The target was a toxin from Hyphomicrobiales, possibly a single domain of it: MDIRWSDEKNDLLKLKFGFGFERIIIALSDGKLLSDRHHVNEERYPHQRQLIIEIEAYAFVVPYVETEDGIFLKTFFPSRKATRDYLKGEAP

The starting binder was a nanobody, numbered here sequentially along its chain: QVQLQESGGGLVQAGGSLRLSCAVSGSISDFDILGWYRQAPGKQREFVASIYDGGTKFYRDSVKGRFTISRDNAKNTVYLQMNSLKPEDTAVYYCNAVLEGDDDDYPGDDYWGQGTQVTVSS

A model of the two together, with the target as the first chain:
């Protein structure tokens, strides 16, 4: 299974957050996947899913699409709501 | 409208210290992320440090161990303590705040200060 992303997007994420998709890969291999869910806006993004990843005790949402050979990561962003829902106790 | 005002910049010799402050109009607890960025002439603005709601912190590798980000929610202020300064740290430093967003698609809107100059002489 291949995990891929845009190198251009990855560079922008590093400028914004101080790390890129490589950190997501490390978190996955460390067993820090909290959830793999449908995109919350199914009408706008019917073919996208979201990984919910723990990095340093905070939750990051990673929208992705499935590809023939694996998955393509679109972006990531931190989420206070996901942190509450998945790390502070009350997942729905 | 949210406004951010940095202060504490200046001229300092290498090895010295500065403490930057960023005063936020409104409640600092409304923001998911507070951060510091810097831009040297002719270069892209780059990440320096961030502090998340709940206290998680991230640092650019080149400043880790020298810089400390912190926040004081009662004073609506975020700080950057910069120790062991190097000429390479010379830049305009910008405060950034990211609102608690709708987590469906993207984090909320972000806001930037006007910047404060830090100059480190050798």
């Amino acid at each position: 299974m291949d995990i891929r992303w845009s190198d251009e997007k990855n560079d922008l994420l590093k400028l914004k957050f101080g790390f890129g998709f490589e950190r997501i890969i490390i978190a996955l291999s460390d067993g820090k996947l909290l959830s793999d869910r449908h995109h919350v806006n199914e009408e706008r993004y019917p073919h996208q899913r979201q990984l919910i990843i723990e990095i340093e005790a905070y939750a990051f949402v990673v929208p992705y699409v499935e590809t023939e050979d694996g998955i393509f990561l679109k972006t990531f962003f931190p989420s206070r709501k996901a942190t509450r829902d998945y790390l502070k106790g009350e997942a729905p | 409208q949210v406004q951010l005002q940095e202060s504490g910049g200046g001229l300092v010799q290498a090895g010295g210290s500065l403490r930057l402050s960023c005063a936020v109009s409104g409640s600092i607890s409304d923001f998911d992320i507070l951060g510091w960025y810097r831009q040297a002439p002719g270069k892209q603005r780059e990440f320096v440090a961030s502090i998340y709601d709940g206290g998680t912190k991230f640092y650019r590798d080149s400043v880790k161990g020298r810089f400390t980000i912190s926040r004081d929610n009662a004073k609506n202020t975020v700080y950057l303590q910069m120790n062991s300064l190097k000429p390479e740290d010379t830049a305009v430093y910008y405060c950034n705040a990211v609102l608690e967003g709708d987590d469906d698609d993207y984090p909320g809107d972000d806001y930037w200060g006007q910047g404060t100059q830090v100059t480190v002489s050798s």

The target site combined hydrophobic residues (F17, F19, I55, Y58, F60, F77, P78) with charged ones (K16, E56, R80). The binder's CDR1 lay against R80, CDR2 covered the patch around Y58 and F60, the framework met the helical residues L15 to F17, and CDR3 reached V40, S79 and R80. Nothing was measured at the bench: all structures were computed, and each effect was judged from the predicted interface.

Introduced into the starting design, Y52R and D104E produced a large loss in predicted binding. The binder's Y52, in CDR2, had rested on target Y58, F60 and P78, and its D104, in CDR3, on target V40. The candidate could not be placed reliably. Arginine plausibly suited the aromatic patch poorly, but the two effects could not be separated.

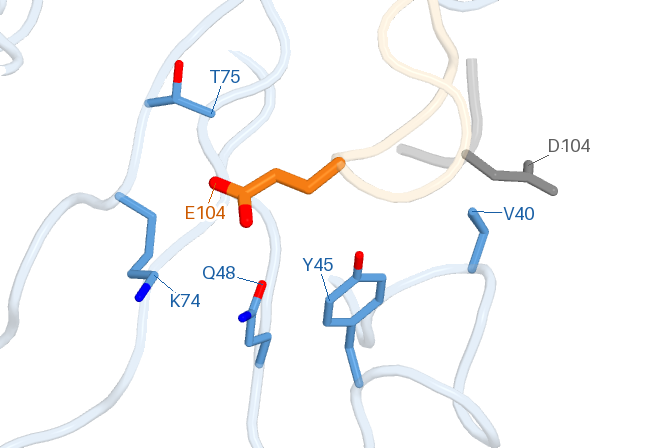
D104E, laid onto the earlier pose near target V40, Y45 and K74, with the old side chain gray, the new one orange and target residues blue. Dashes in these pictures mark polar contacts in a single prediction; the text follows the consensus of the predictions, so the two can differ.

Predicted binding strength for the P107D candidate seemed about level with the best design so far. Neither proline nor aspartate at this CDR3 position kept a steady contact with the target. The substitution was not kept.

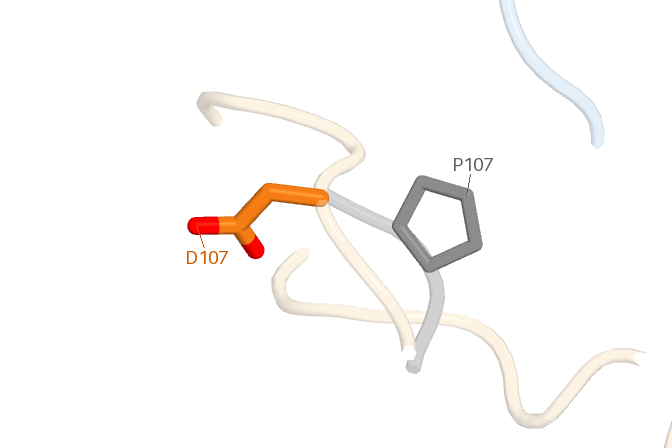
P107D, with the old binder laid onto the new pose and no target residue close enough to draw.

For Y52F with D105Y, the predicted outcome was a much looser binder. The binder's position 52 lost its hydroxyl, while D105 in CDR3, which had no stable contact, became a bulky aromatic. No dependable pose emerged to show which mattered.

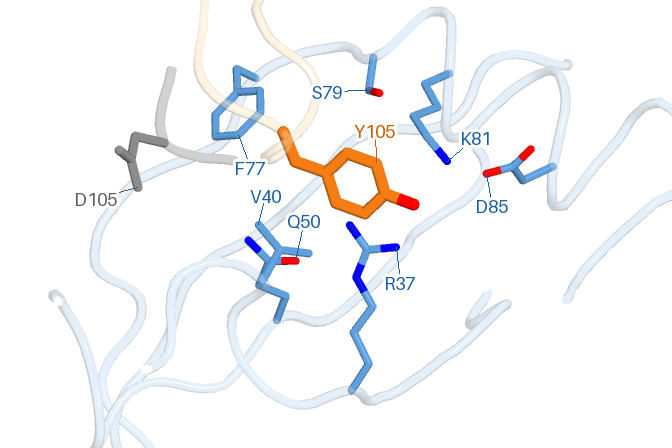
D105Y, laid onto the earlier pose near target V40, F77, S79 and K81.

Together, F58E and E100D caused a large drop in predicted binding and left the pose uncertain. The binder's F58, in CDR2, had nestled among target F19, I55, E56 and F60, and its E100, in CDR3, had formed a salt bridge with target R80. An acid in that largely hydrophobic pocket was a likely liability, though the shorter reach of aspartate may also have contributed.

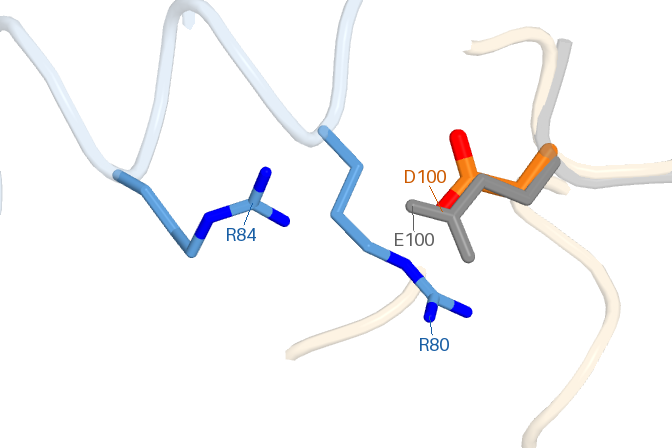
E100D, laid onto the earlier pose near target R80 and R84.

Modelled binding for F58Y was far lower than for the best design so far, again without a trustworthy pose. Only a hydroxyl had been added, which suggested that the pocket formed by target F19, I55, E56 and F60 lacked room or a hydrogen-bond partner for it.

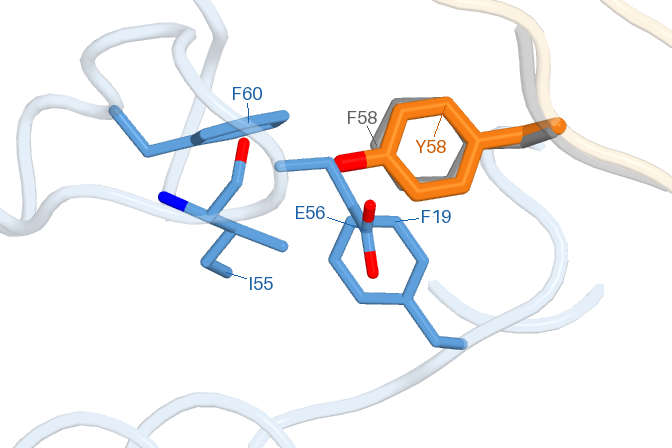
F58Y, laid onto the earlier pose among target F19, I55, E56 and F60.

The prediction for D105P with P107N was a looser binder. Neither CDR3 position had held a steady contact before. Now the proline lay against target T75 and F77, N107 stayed free, and the binder's D110 gained a salt bridge with target K16. These added contacts did not explain the decline.

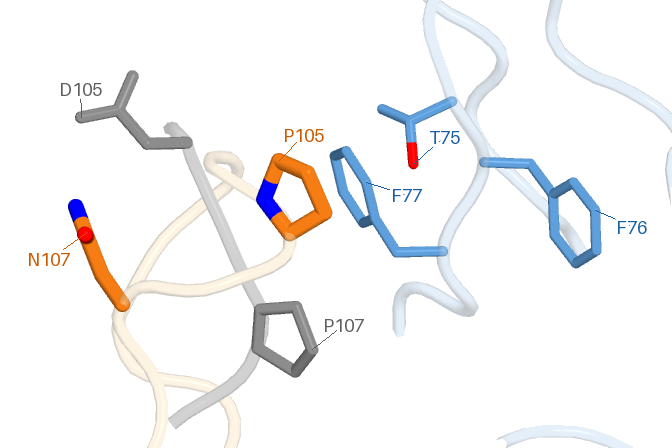
D105P and P107N near target T75, F76 and F77, with the old binder laid onto the new pose.

Combining Y52V and D105I brought a large loss in expected binding, with no reliable placement on the target. Valine probably could not span target Y58, F60 and P78 as the tyrosine ring had, but the isoleucine in CDR3 could have shared the blame.

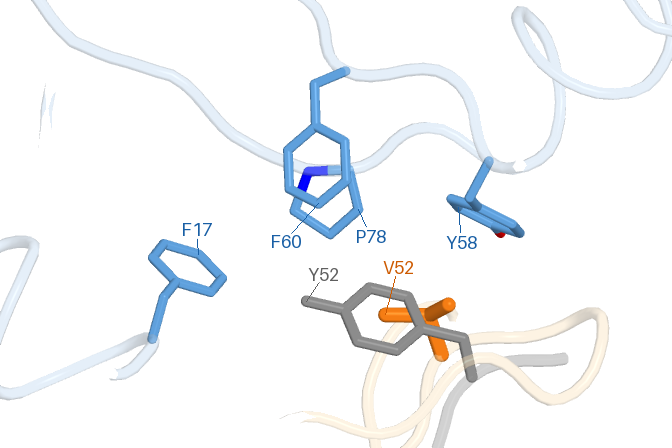
Y52V beside target F17, Y58, F60 and P78.

With Y52F alone, predicted binding was far weaker than for the best design so far, and the pose was unresolved. Losing the hydroxyl was thus enough, without D105Y. Tyrosine had shown only packing against target Y58, F60 and P78, so the contacts did not reveal why the hydroxyl mattered.

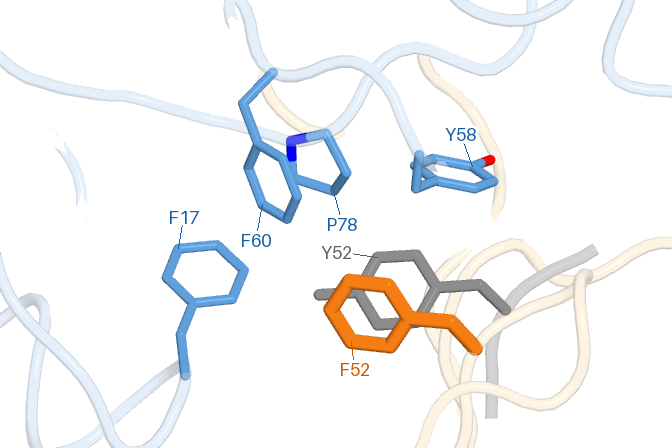
Y52F beside target F17, Y58, F60 and P78.

For D109T, the predicted outcome was a tighter binder. This CDR3 position had no lasting target contact before or after, so any benefit was presumably indirect, perhaps from removing a charge in a very acidic loop. D109T was carried forward into the best design so far.

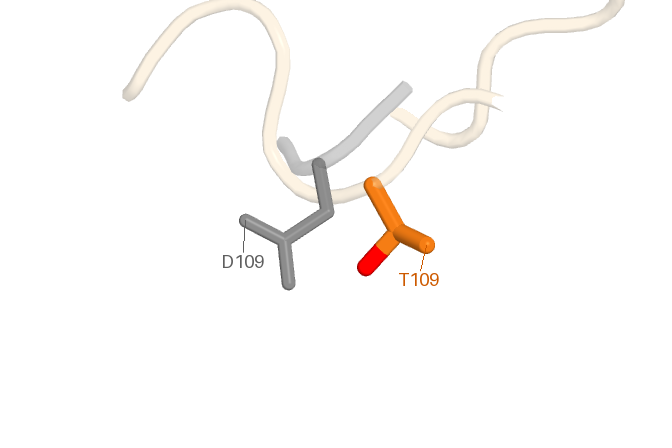
D109T, with no target residue close enough to draw.

Introduced into that design, D105P lowered predicted binding. Where the aspartate had made no steady contact, proline only grazed target H39, Y45 and F77. Both candidates with this proline had fared worse, possibly because it restricted the CDR3 backbone or removed a useful charge.

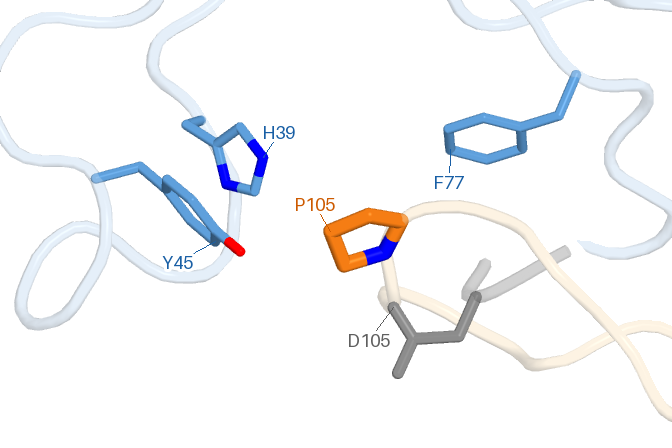
D105P near target H39, Y45 and F77.

Computed binding for T56V was far below that of the best design so far. The binder's T56, in CDR2, had leaned on target E56 and hydrogen-bonded to its backbone, whereas valine touched only target Y58. The two side chains are nearly the same size, which pointed to the lost hydroxyl.

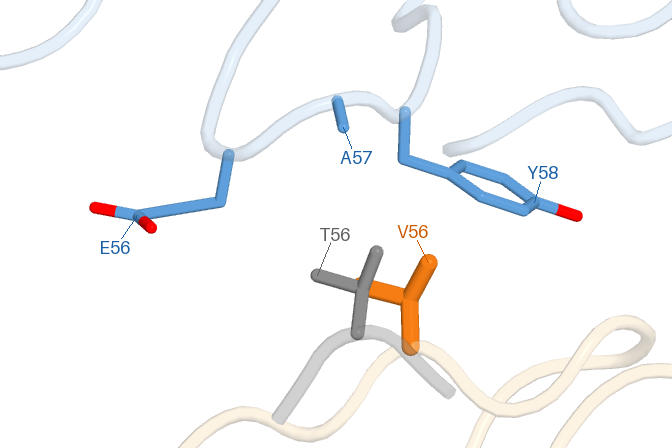
T56V beside target E56, A57 and Y58.

The prediction for G54D with E100D was a much looser binder, with no credible pose. The binder's G54, in CDR2, had only brushed target P92. Its E100 by now lay along target S79 and R80, hydrogen-bonding to Y58 and the R80 backbone. Aspartate might have fallen short of those partners, or strained CDR2 in place of glycine; neither substitution was isolated.

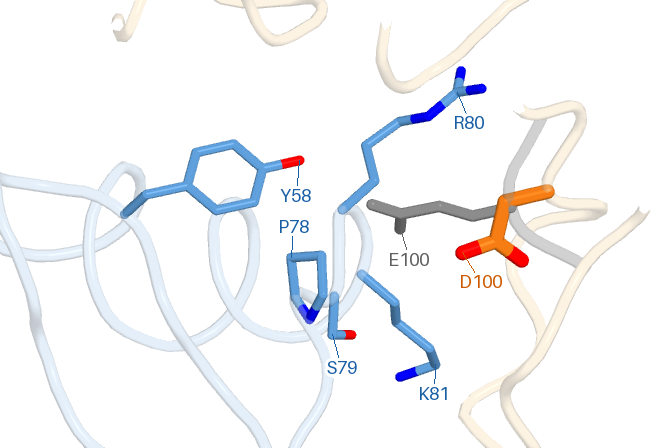
E100D near target Y58, P78, S79, R80 and K81.

The F58L substitution produced a loss in modelled binding. Leucine kept the contact with target E56 but gave up F19, I55 and F60. Taken with F58Y, this suggested that the pocket preferred a full aromatic ring without a polar tip.

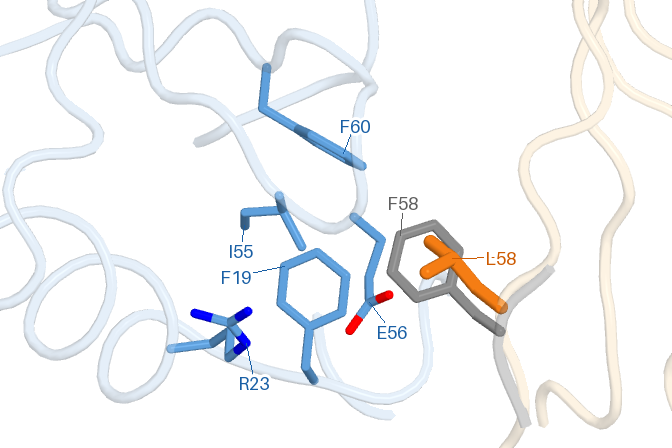
F58L among target F19, I55, E56 and F60.

Predicted binding for D30N with V98T was higher than for the best design so far. Position 30, in CDR1, had no steady contact as either residue, while T98 in CDR3 lightly touched target K16, which valine had not. A hydroxyl could suit a neighbouring lysine, but the credit could not be divided. Both substitutions were kept.

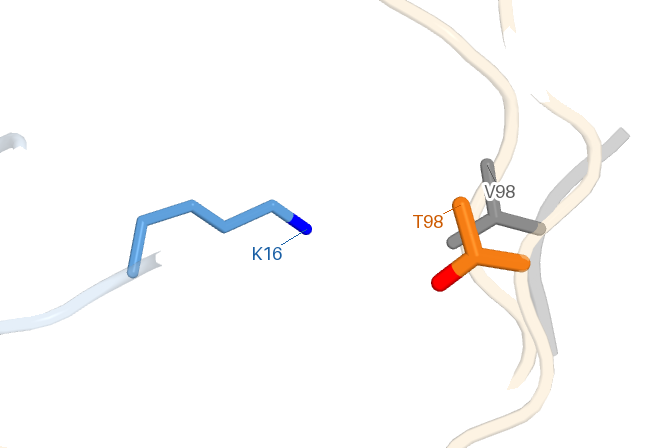
V98T beside target K16.

For E100I with G108M, both in CDR3, the predicted outcome was a tighter binder. The binder's E100 had touched target Y58 and P78 to R80, with hydrogen bonds to Y58 and the R80 backbone; isoleucine instead settled on target F77 and P78. Methionine reached target K16 and F17, where glycine had made no steady contact. The backbone of binder S29, N30 and F31 gained hydrogen bonds to target R80, while binder Y106 left target P78. Better hydrophobic coverage plausibly helped, though neither substitution was tried alone. Both were carried forward.

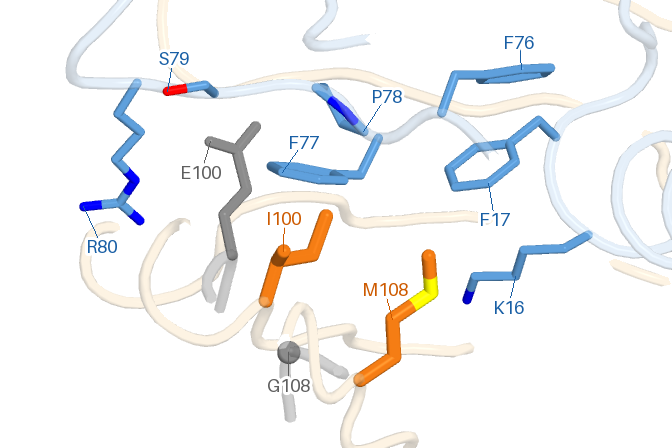
E100I and G108M among target K16, F17, F77, P78 and R80.

Introducing T56I reduced predicted binding. Isoleucine still lay against target Y58 but lost threonine's contact with target E56, including the backbone hydrogen bond. As with valine, extra hydrophobic surface apparently could not replace the hydroxyl.

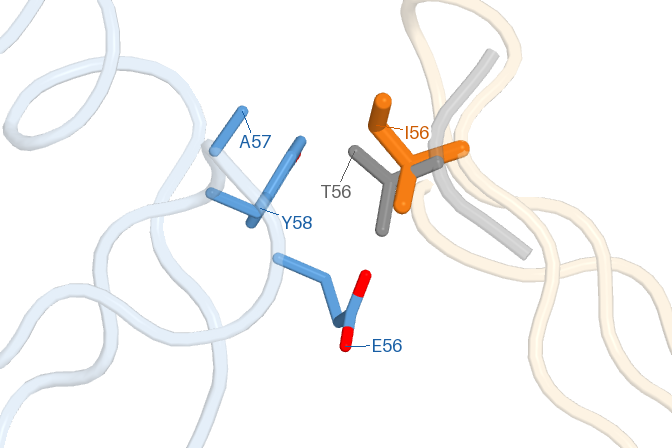
T56I beside target E56, A57 and Y58.

The best design overall carried D30N, V98T, E100I, G108M and D109T. Its interface was modelled with confidence, and its predicted binding was far better than at the start.

Its sequence was: QVQLQESGGGLVQAGGSLRLSCAVSGSISNFDILGWYRQAPGKQREFVASIYDGGTKFYRDSVKGRFTISRDNAKNTVYLQMNSLKPEDTAVYYCNATLIGDDDDYPMTDYWGQGTQVTVSS

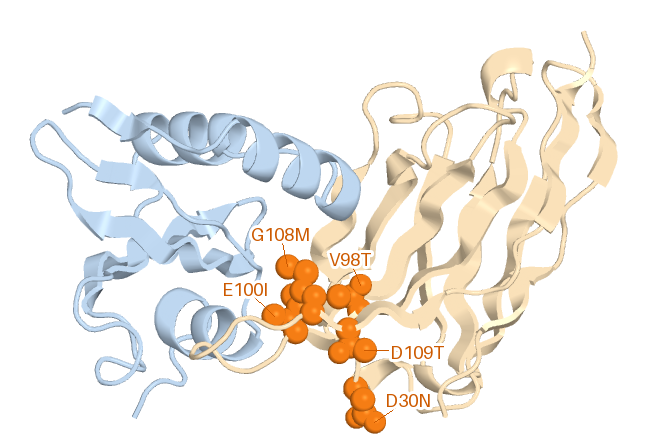
The final complex, with the target pale blue, the binder pale orange and the side chains that differ from the start as orange spheres.

For this target, the predictions favored preserving the binder's CDR2: tyrosine at 52 against target Y58, F60 and P78, phenylalanine at 58 in the pocket of target F19, I55 and F60, and threonine at 56 bonded to the backbone of target E56. In CDR3 they favored hydrophobic side chains at 100 and 108, taken as a pair, covering target F77, P78, K16 and F17, and a neutral threonine over aspartate at 109.

Polar partners surrounded the target's basic residues in the final model. Target R80 was held by the CDR1 backbone and binder D32, and target K16 by binder Y37, N96, T98 and D110, while binder D105 paired with target R44 and Y45. Most of these were not tested individually. The predictions argued against proline at binder position 105, purely hydrophobic side chains at 56, and even conservative substitutions at 52 or 58, where removing or adding a hydroxyl was enough to lose a reliable pose.